Nanobody variants against the pilus assembly protein CpaE

A helix-borne methionine, with its flexible, sulfur-containing side chain, stands out at this site on pilus assembly protein CpaE from Micrococcales. The site spans helices and neighboring strands, and the binder is a nanobody (VHH). All structures here, and the effect of every mutation, come from computed predictions and not from measurements.

The target, which may be one domain of the protein: MISWDLALALREAGVRWHPASGDRFRLLGVGPEGDVFTVSDMTIEPHEFDTGVVLGFNGTTEWALDSVALEDALWHPLESQLRALLGGTFRWLQRFVEDDDHPAYLVEIELAGRKVSFRGHDPADAYGEALLHLVMASSGPDSGREVAT

The starting nanobody: EVQLVESGGGLVQPGGSLRLSCAASRFPISRFLLYWVRQAPGKGLEWVSEIKQDGGDTKYPDSVKGRFTISRDNAKNTLYLQMNSLRPEDTAVYYCAARFAKRVTDDELDYDYRGQGTLVTVSS

Here is the predicted structure of the unmutated complex.
């Protein structure tokens, strides 16, 4: 699973989360040691109020008890979601063994005719590092945090 | 858009000191290897210093070792180069540069970002 620090870096670089069933998140207020939650089609829905968007549990948005504000949730994108965000820039994923028998992963993307590669100990981290580079290099209207066009 | 902006260059006499700064905007430098590189008049780029993400490992070529000190303040998003005992051959445009720490490359001059540079002139 993508690391907390990399998920947070992607959010700060302007990667937006549009919650859907099966998506995973942690609570920002609890931090990296907190539990991982999964969005369920039974009980978790985005709800908009004057104070922001709230994730409703059990099919209701109780004002105090079972709700999480969207800005308090840190999305942990899956490998497939990270790869989809890379889109046409993605080239390959390679697994190899580093020193001391630890597996490592290398993701290659192509950006502006250049091939660039990113290492992670988890495949999601290798994808996430590549996506962070792509987002910081790109300009577009989908950035929430000042990516220049 | 990522920006690196150098400052602190100028004219200094041989034996003098300067402190260069590099301010980063729109990204946290904590995820990057940071570098100082320089280009003397009529010459190619020369690597001057490297610092790892946490500030622990620093590297210098023999030409500047013991005279130059690279440092970083991740909280201020700033990279520094303290230059002491300056010599006329240190005259160059100094650039800060950054590379994603997890990006793999064989080329020690392959940076993701580089600033516009600040001129250092060492002359009597």
């Amino acid at each position: 699973m993508i690391s907390w620090d990399l998920a947070l870096a992607l959010r700060e670089a302007g990667v937006r989360w549009h919650p859907a069933s099966g998506d995973r998140f942690r609570l920002l207020g609890v931090g990296p040691e907190g539990d991982v939650f999964t969005v369920s089609d039974m009980t978790i829905e985005p709800h908009e109020f004057d104070t922001g968007v709230v994730l409703g549990f059990n099919g209701t948005t109780e004002w105090a008890l079972d709700s999480v504000a969207l800005e308090d949730a840190l999305w942990h994108p899956l490998e497939s979601q990270l790869r989809a965000l890379l889109g046409g820039t993605f080239r390959w994923l390679q697994r190899f063994v580093e020193d001391d028998d630890h597996p490592a992963y290398l993701v290659e993307i192509e950006l502006a005719g250049r091939k660039v590669s990113f290492r992670g100990h988890d495949p999601a981290d290798a994808y996430g590092e590549a996506l962070l580079h792509l987002v910081m290099a790109s300009s577009g209207p989908d950035s929430g945090r000042e990516v220049a066009t | 858009e990522v920006q690196l902006v150098e400052s602190g260059g100028g004219l200094v006499q041989p034996g003098g000191s300067l402190r260069l700064s590099c301010a980063a905007s729109r990204f946290p430098i904590s995820r990057f290897l940071l570098y100082w590189v320089r280009q003397a008049p009529g010459k190619g780029l020369e690597w001057v210093s490297e610092i790892k993400q946490d500030g622990g490992d620093t590297k210098y070529p023999d030409s500047v070792k013991g005279r130059f000190t690279i440092s970083r303040d991740n909280a201020k998003n700033t990279l520094y180069l303290q230059m002491n005992s300056l010599r006329p051959e240190d005259t160059a445009v100094y650039y800060c540069a950054a590379r994603f720490a997890k990006r793999v490359t064989d080329d020690e001059l392959d940076y993701d970002y580089r600033g516009q540079g600040t001129l250092v002139t060492v002359s009597s």

Numbering is sequential along each chain and follows no antibody scheme. In the starting design, the binder's CDR1 lays F27 and F32 against target M136, while R31 forms a salt bridge with target E129 and rests on L132. In CDR3, F100 sits against target F118, L132, H133 and M136. Binder K102 and V104 make backbone-to-backbone hydrogen bonds with target R119 and S117, respectively. Between them, R103 lies over target V116 and F118, near the like charge of target R114, which forms a salt bridge with binder D110.

1. What does D112E, in CDR3, do to the starting design? It is predicted to be deleterious. Binder D112 only grazes target H133, yet with glutamate there the nanobody cannot be placed reliably on the target. The charge is unchanged and the side chain is one methylene longer, which suggests that the position of the carboxylate matters. The starting design remains the best design so far.

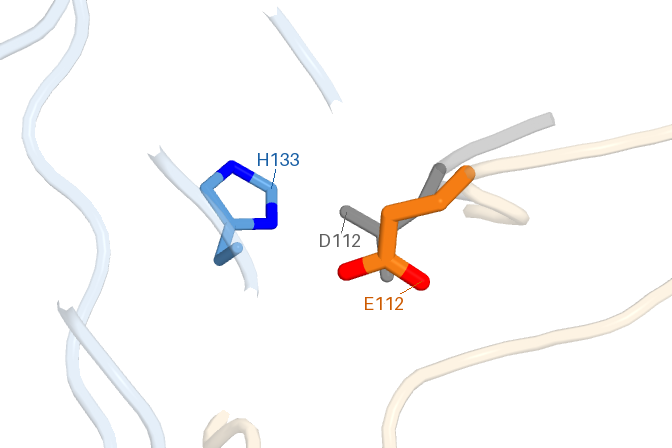
D112E beside target H133, with the old side chain in gray, the new one in orange and the target in blue. The close-ups each come from a single predicted structure, whose polar contacts are dashed; the text counts only contacts that most of the models share.

2. How does F100S, also in CDR3, compare? Predicted binding is stronger. The phenylalanine presses against target F118, L132, H133 and M136, whereas serine only brushes F118 and E129, and the nanobody shifts its pose. Giving up hydrophobic contact usually has a cost, so a possible reading is that the bulky ring keeps the rest of the binder from settling well. F100S is carried forward.

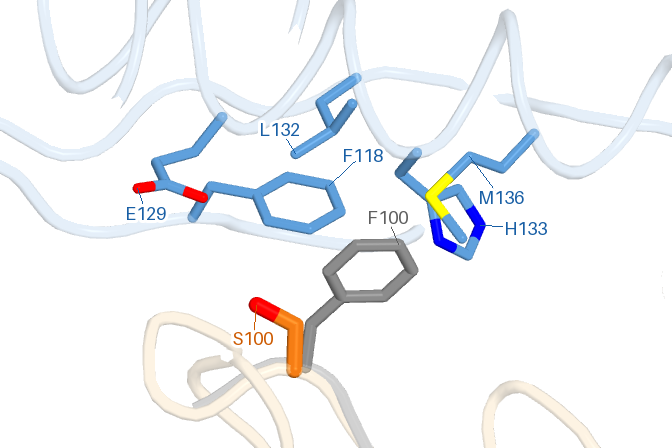
F100S with target F118, E129, L132, H133 and M136.

3. What follows from R31K+D112H, which changes both CDR1 and CDR3? The pair is predicted to be strongly deleterious and is dropped. In the best design so far, binder R31 pairs with target E129 and lies against A9 and L132, while binder D112 rests on target H133. The mutant has no dependable pose. Lysine keeps the charge but lacks arginine's reach and broad guanidinium group, and histidine removes a negative charge; either could be responsible.

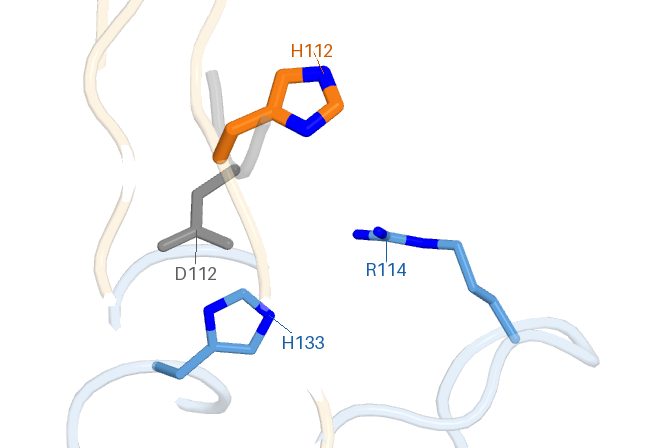
D112H laid onto the earlier design's pose, with target R114 and H133.

4. Does G56S, in CDR2, make a difference? It is predicted to be neutral. Neither glycine nor serine keeps a steady contact with the target, and the loop appears to have room for a small polar side chain. The best design so far retains G56.

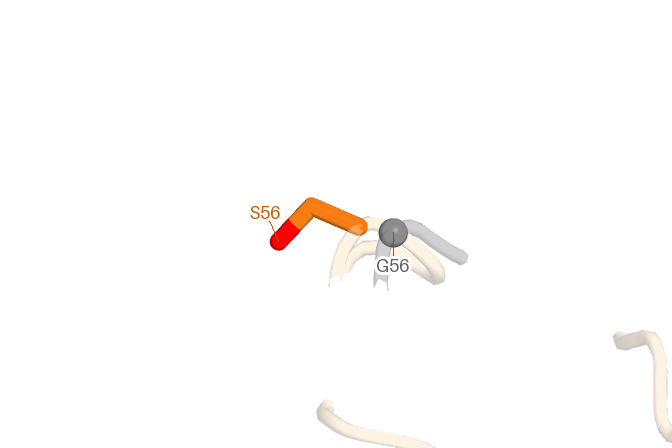
G56S, with no target residue close enough to be drawn.

5. How does the CDR3 mutant S100I+R103Y fare? Predicted binding is much weaker, and neither mutation is kept. Binder S100 lightly touches target F118 and E129, and binder R103 covers target V116 and F118; after the change, the binding geometry is uncertain. Tyrosine removes a positive charge near target R114, which might seem helpful. However, it also replaces a flexible chain with a rigid ring, while isoleucine returns bulk to position 100. Their effects cannot be separated.

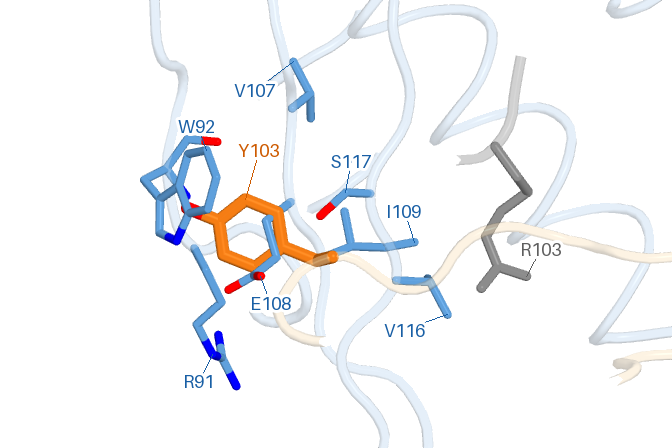
R103Y laid onto the earlier design's pose, with target residues including W92, V107, I109, V116 and S117.

6. What happens with R31N alone? This CDR1 mutation is predicted to be strongly deleterious, so R31 stays. No reliable complex emerges to show where the asparagine goes. Being short and uncharged, it cannot form arginine's salt bridge with target E129 and has little hydrocarbon to lay against target A9 and L132. With nothing else changed, the result points to R31 as an anchor.

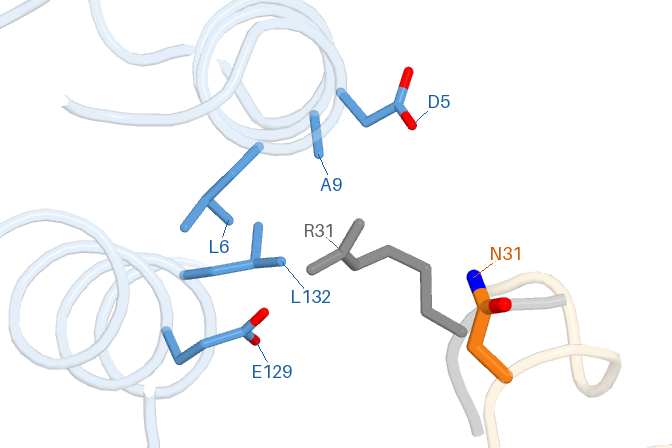
R31N with target D5, L6, A9, E129 and L132.

7. What is the effect of R31V+S100K? Predicted binding is far weaker, and the mutant is set aside. Valine is hydrophobic but cannot pair with target E129 as R31 does. Binder S100 also lies by E129, so a lysine there could in principle supply the missing charge, but the nanobody finds no convincing placement. Losing R31 may be explanation enough, leaving the lysine's own effect unknown.

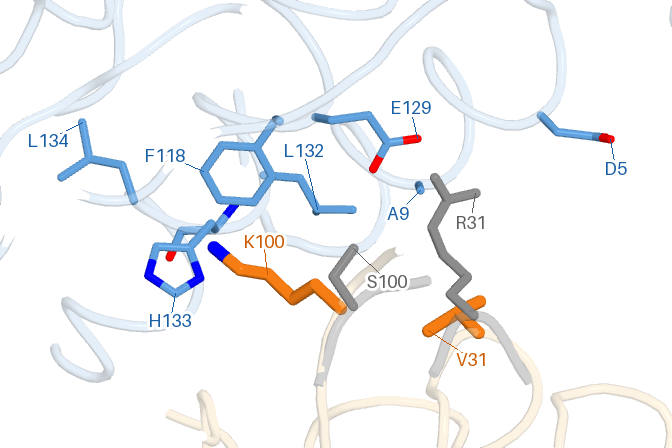
R31V+S100K laid onto the earlier design's pose, with target residues including A9, F118, E129, L132 and H133.

8. Where does F32S+R103P, spanning CDR1 and CDR3, rank? It falls far below the best design so far in predicted binding and is not kept. Binder F32 leans on target M136 and binder R103 on target V116 and F118, but the mutant's pose is too uncertain to compare contacts. Serine gives up the aromatic ring. Proline restricts the backbone between K102 and V104, both hydrogen-bonded to the target strand, and could distort that pairing. Either mutation, or both, may do the damage.

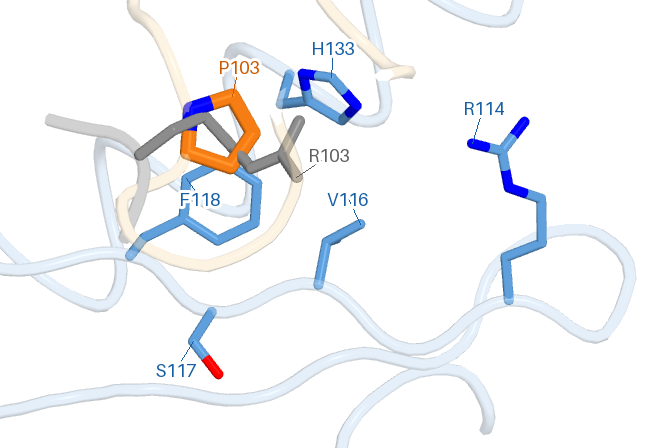
R103P with target R114, V116, S117, F118 and H133.

9. How does CDR3 respond to V104N? Predicted binding is about the same. Valine sits against target L106 and R119 and bonds through its backbone to target S117. Asparagine preserves that bond and the L106 contact, trading the R119 contact for packing and further hydrogen bonding with S117. The gains and losses plausibly cancel, and V104 is retained.

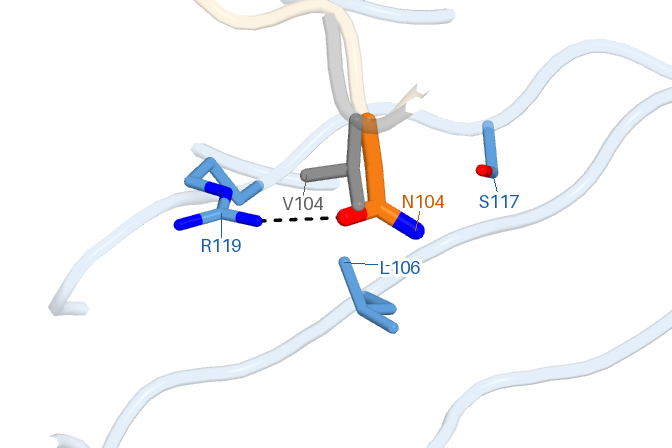
V104N with target L106, S117 and R119.

10. And what of V104L+Y113V, in the same loop? This pair is predicted to be deleterious and is left behind. Leucine keeps the contact with target L106 and the backbone bond to S117 but loses R119, while valine at 113 still meets target M136, as tyrosine does. The pose shifts: binder V2 reaches target S139, binder P28 reaches target A9, and binder R31 leaves target A9 and L132 for L6. Displacing R31 may outweigh the new contacts, though neither mutation can be singled out as the cause.

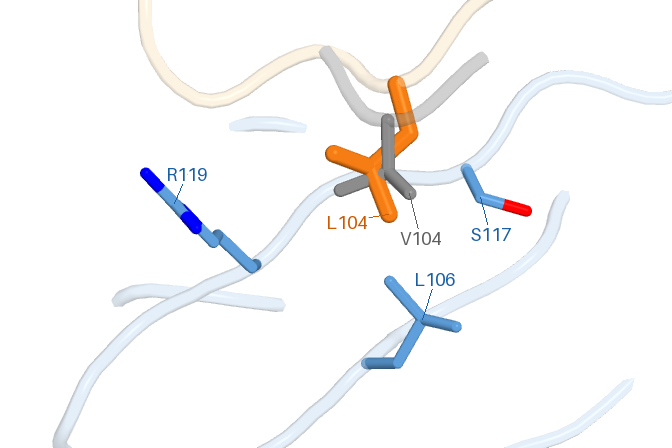
V104L with target L106, S117 and R119.

11. What comes of P28S+E108P, which removes a proline from CDR1 and adds one to CDR3? The combination is predicted to be beneficial, and both mutations are carried forward. Binder P28 only skims target M136, serine there makes no lasting contact, and position 108 makes none before or after. Contacts therefore do not explain the gain. A change in loop flexibility is possible, but the credit belongs to the pair.

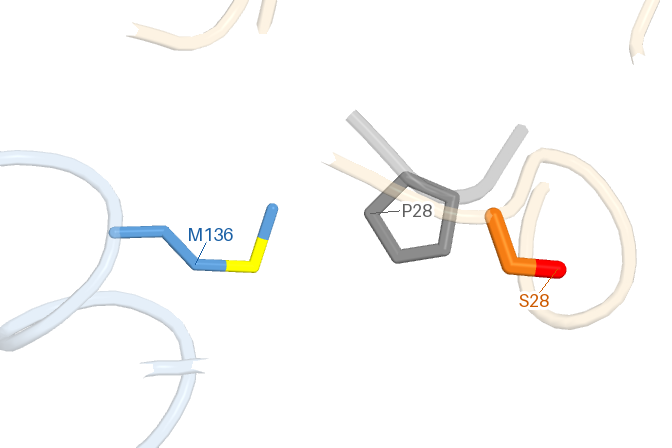
P28S with target M136.

12. How does S100Y perform on this new background? Predicted binding is weaker, so S100 stays. Serine just reaches target E129, whereas tyrosine hydrogen-bonds to it and lies against F118, E129, L132 and H133. Binder R31 gains a hydrogen bond to the backbone of target D5, and binder D112 gains one to target H133. Yet binder F27 and Y113 both lose target M136, and R31 loses target A9. As with phenylalanine, a large ring here seems to win local contacts at the expense of the wider fit.

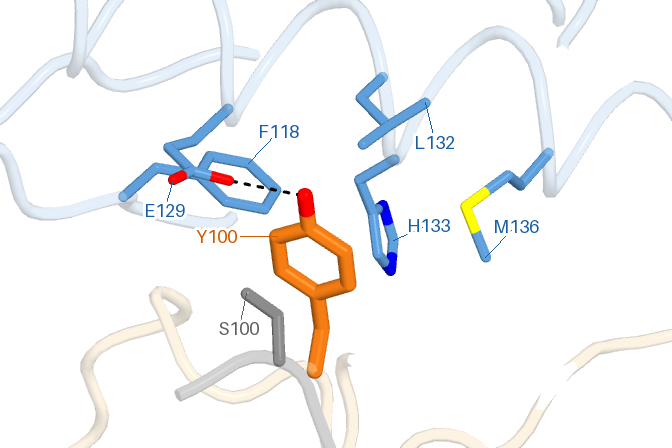
S100Y with target F118, E129, L132, H133 and M136.

13. What does G56S do now that P28S+E108P is in place? Once again it is predicted to be neutral. This CDR2 position has no persistent contact with the target as either residue, and the best design so far is unchanged.

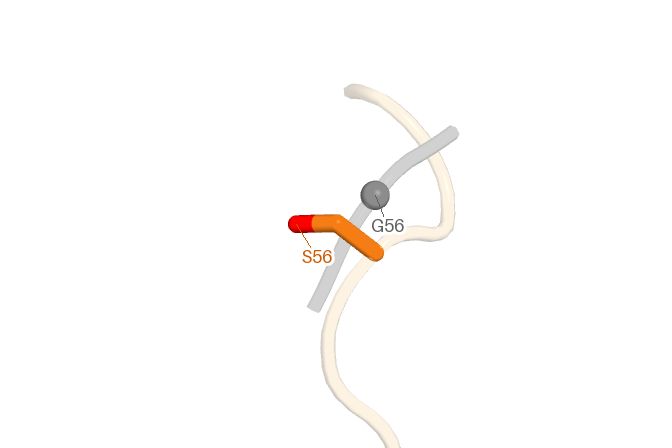
G56S, with no target residue near enough to appear.

14. What results from R31W+K102Q? Much weaker binding is predicted, with no trustworthy pose, and the pair is discarded. Tryptophan offers a hydrophobic surface for target A9 and L132 but cannot replace the salt bridge from R31 to E129. Binder K102 also lies against target E129 and bonds through its backbone to target R119. Glutamine could keep that bond, but together the mutations strip positive charge from around E129, a likely cause of the loss. The share due to K102Q is unknown.

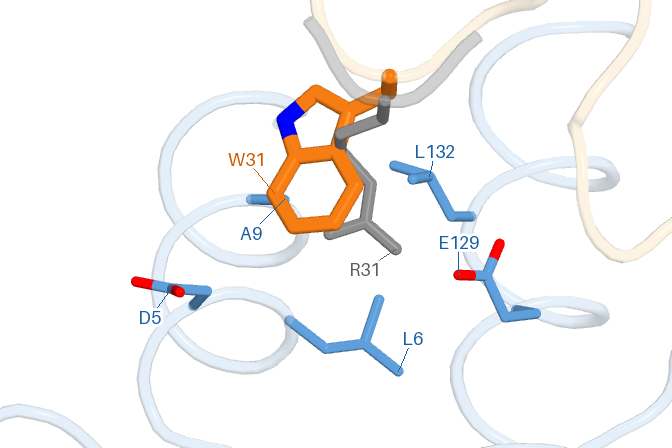
R31W with target D5, L6, A9, E129 and L132.

15. What happens when D112A shortens this CDR3 side chain? The mutation is predicted to be strongly deleterious, and D112 is kept. Aspartate rests against target H133, while the alanine mutant cannot be positioned with confidence. Since the longer glutamate also fares worse on the starting design, the position appears to need both the carboxylate and aspartate's particular reach.

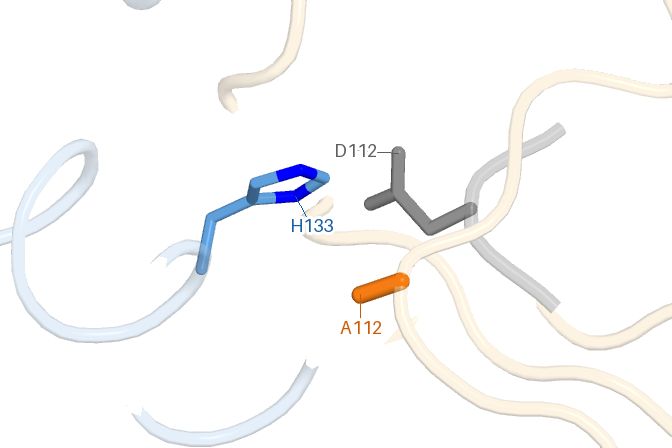
D112A with target H133.

16. How does L33D, in CDR1, affect the design? It is predicted to be beneficial and is carried forward. Neither leucine nor aspartate holds a steady contact with the target, so direct interactions do not account for the result. Exchanging a hydrophobic side chain for a small charged one might influence how the binder's own loops sit, but that is conjecture.

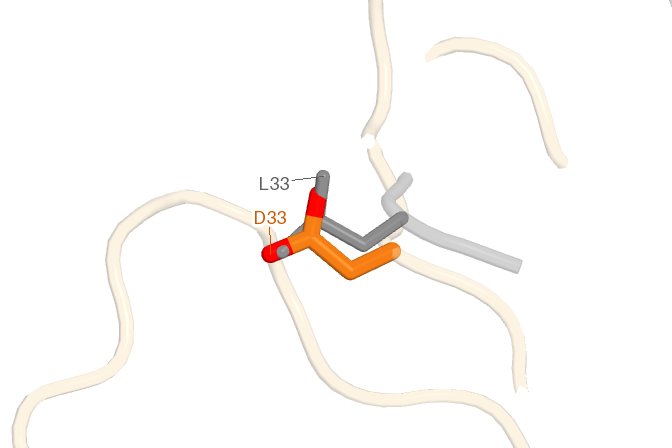
L33D, with no target residue close enough to be shown.

The best design overall carries P28S+L33D+F100S+E108P. Its predicted binding is far stronger than that of the start, and its interface is modelled with confidence.

Its sequence: EVQLVESGGGLVQPGGSLRLSCAASRFSISRFDLYWVRQAPGKGLEWVSEIKQDGGDTKYPDSVKGRFTISRDNAKNTLYLQMNSLRPEDTAVYYCAARSAKRVTDDPLDYDYRGQGTLVTVSS

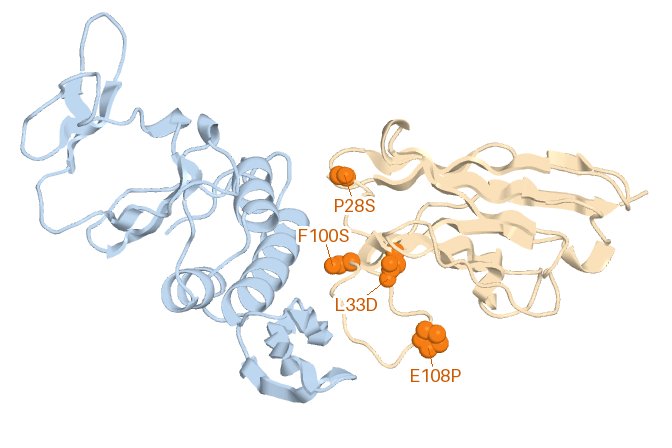
The whole final complex, with the target in pale blue, the binder in pale orange and the side chains that differ from the start as orange spheres.

On the target's helices, the predictions favor arginine at binder position 31, pairing with target E129 and lying against A9 and L132, and aspartate at 112, resting on target H133. Single mutants support both choices. Target M136 is covered by the binder's aromatic F27 and Y113, although neither is tested alone. At binder position 100, a small serine is favored over phenylalanine or tyrosine, even though the rings touch more of the target.

Along the target's strand, the favored binder pairs the backbones of K102 and V104 with target R119 and S117, and position 104 accepts asparagine about as well as valine. Binder R103 covers target V116 and F118, while the acidic D110 and the backbone of Y111 engage target R114. Lysine at 102 and arginine at 103 are the cautious choices, since their replacements appear only in double mutants. Outside the steady contacts, the predictions favor D33 and the combination of S28 with P108, and are indifferent between glycine and serine at 56. They argue against replacing R31, lengthening or trimming D112, and filling position 100 with an aromatic ring.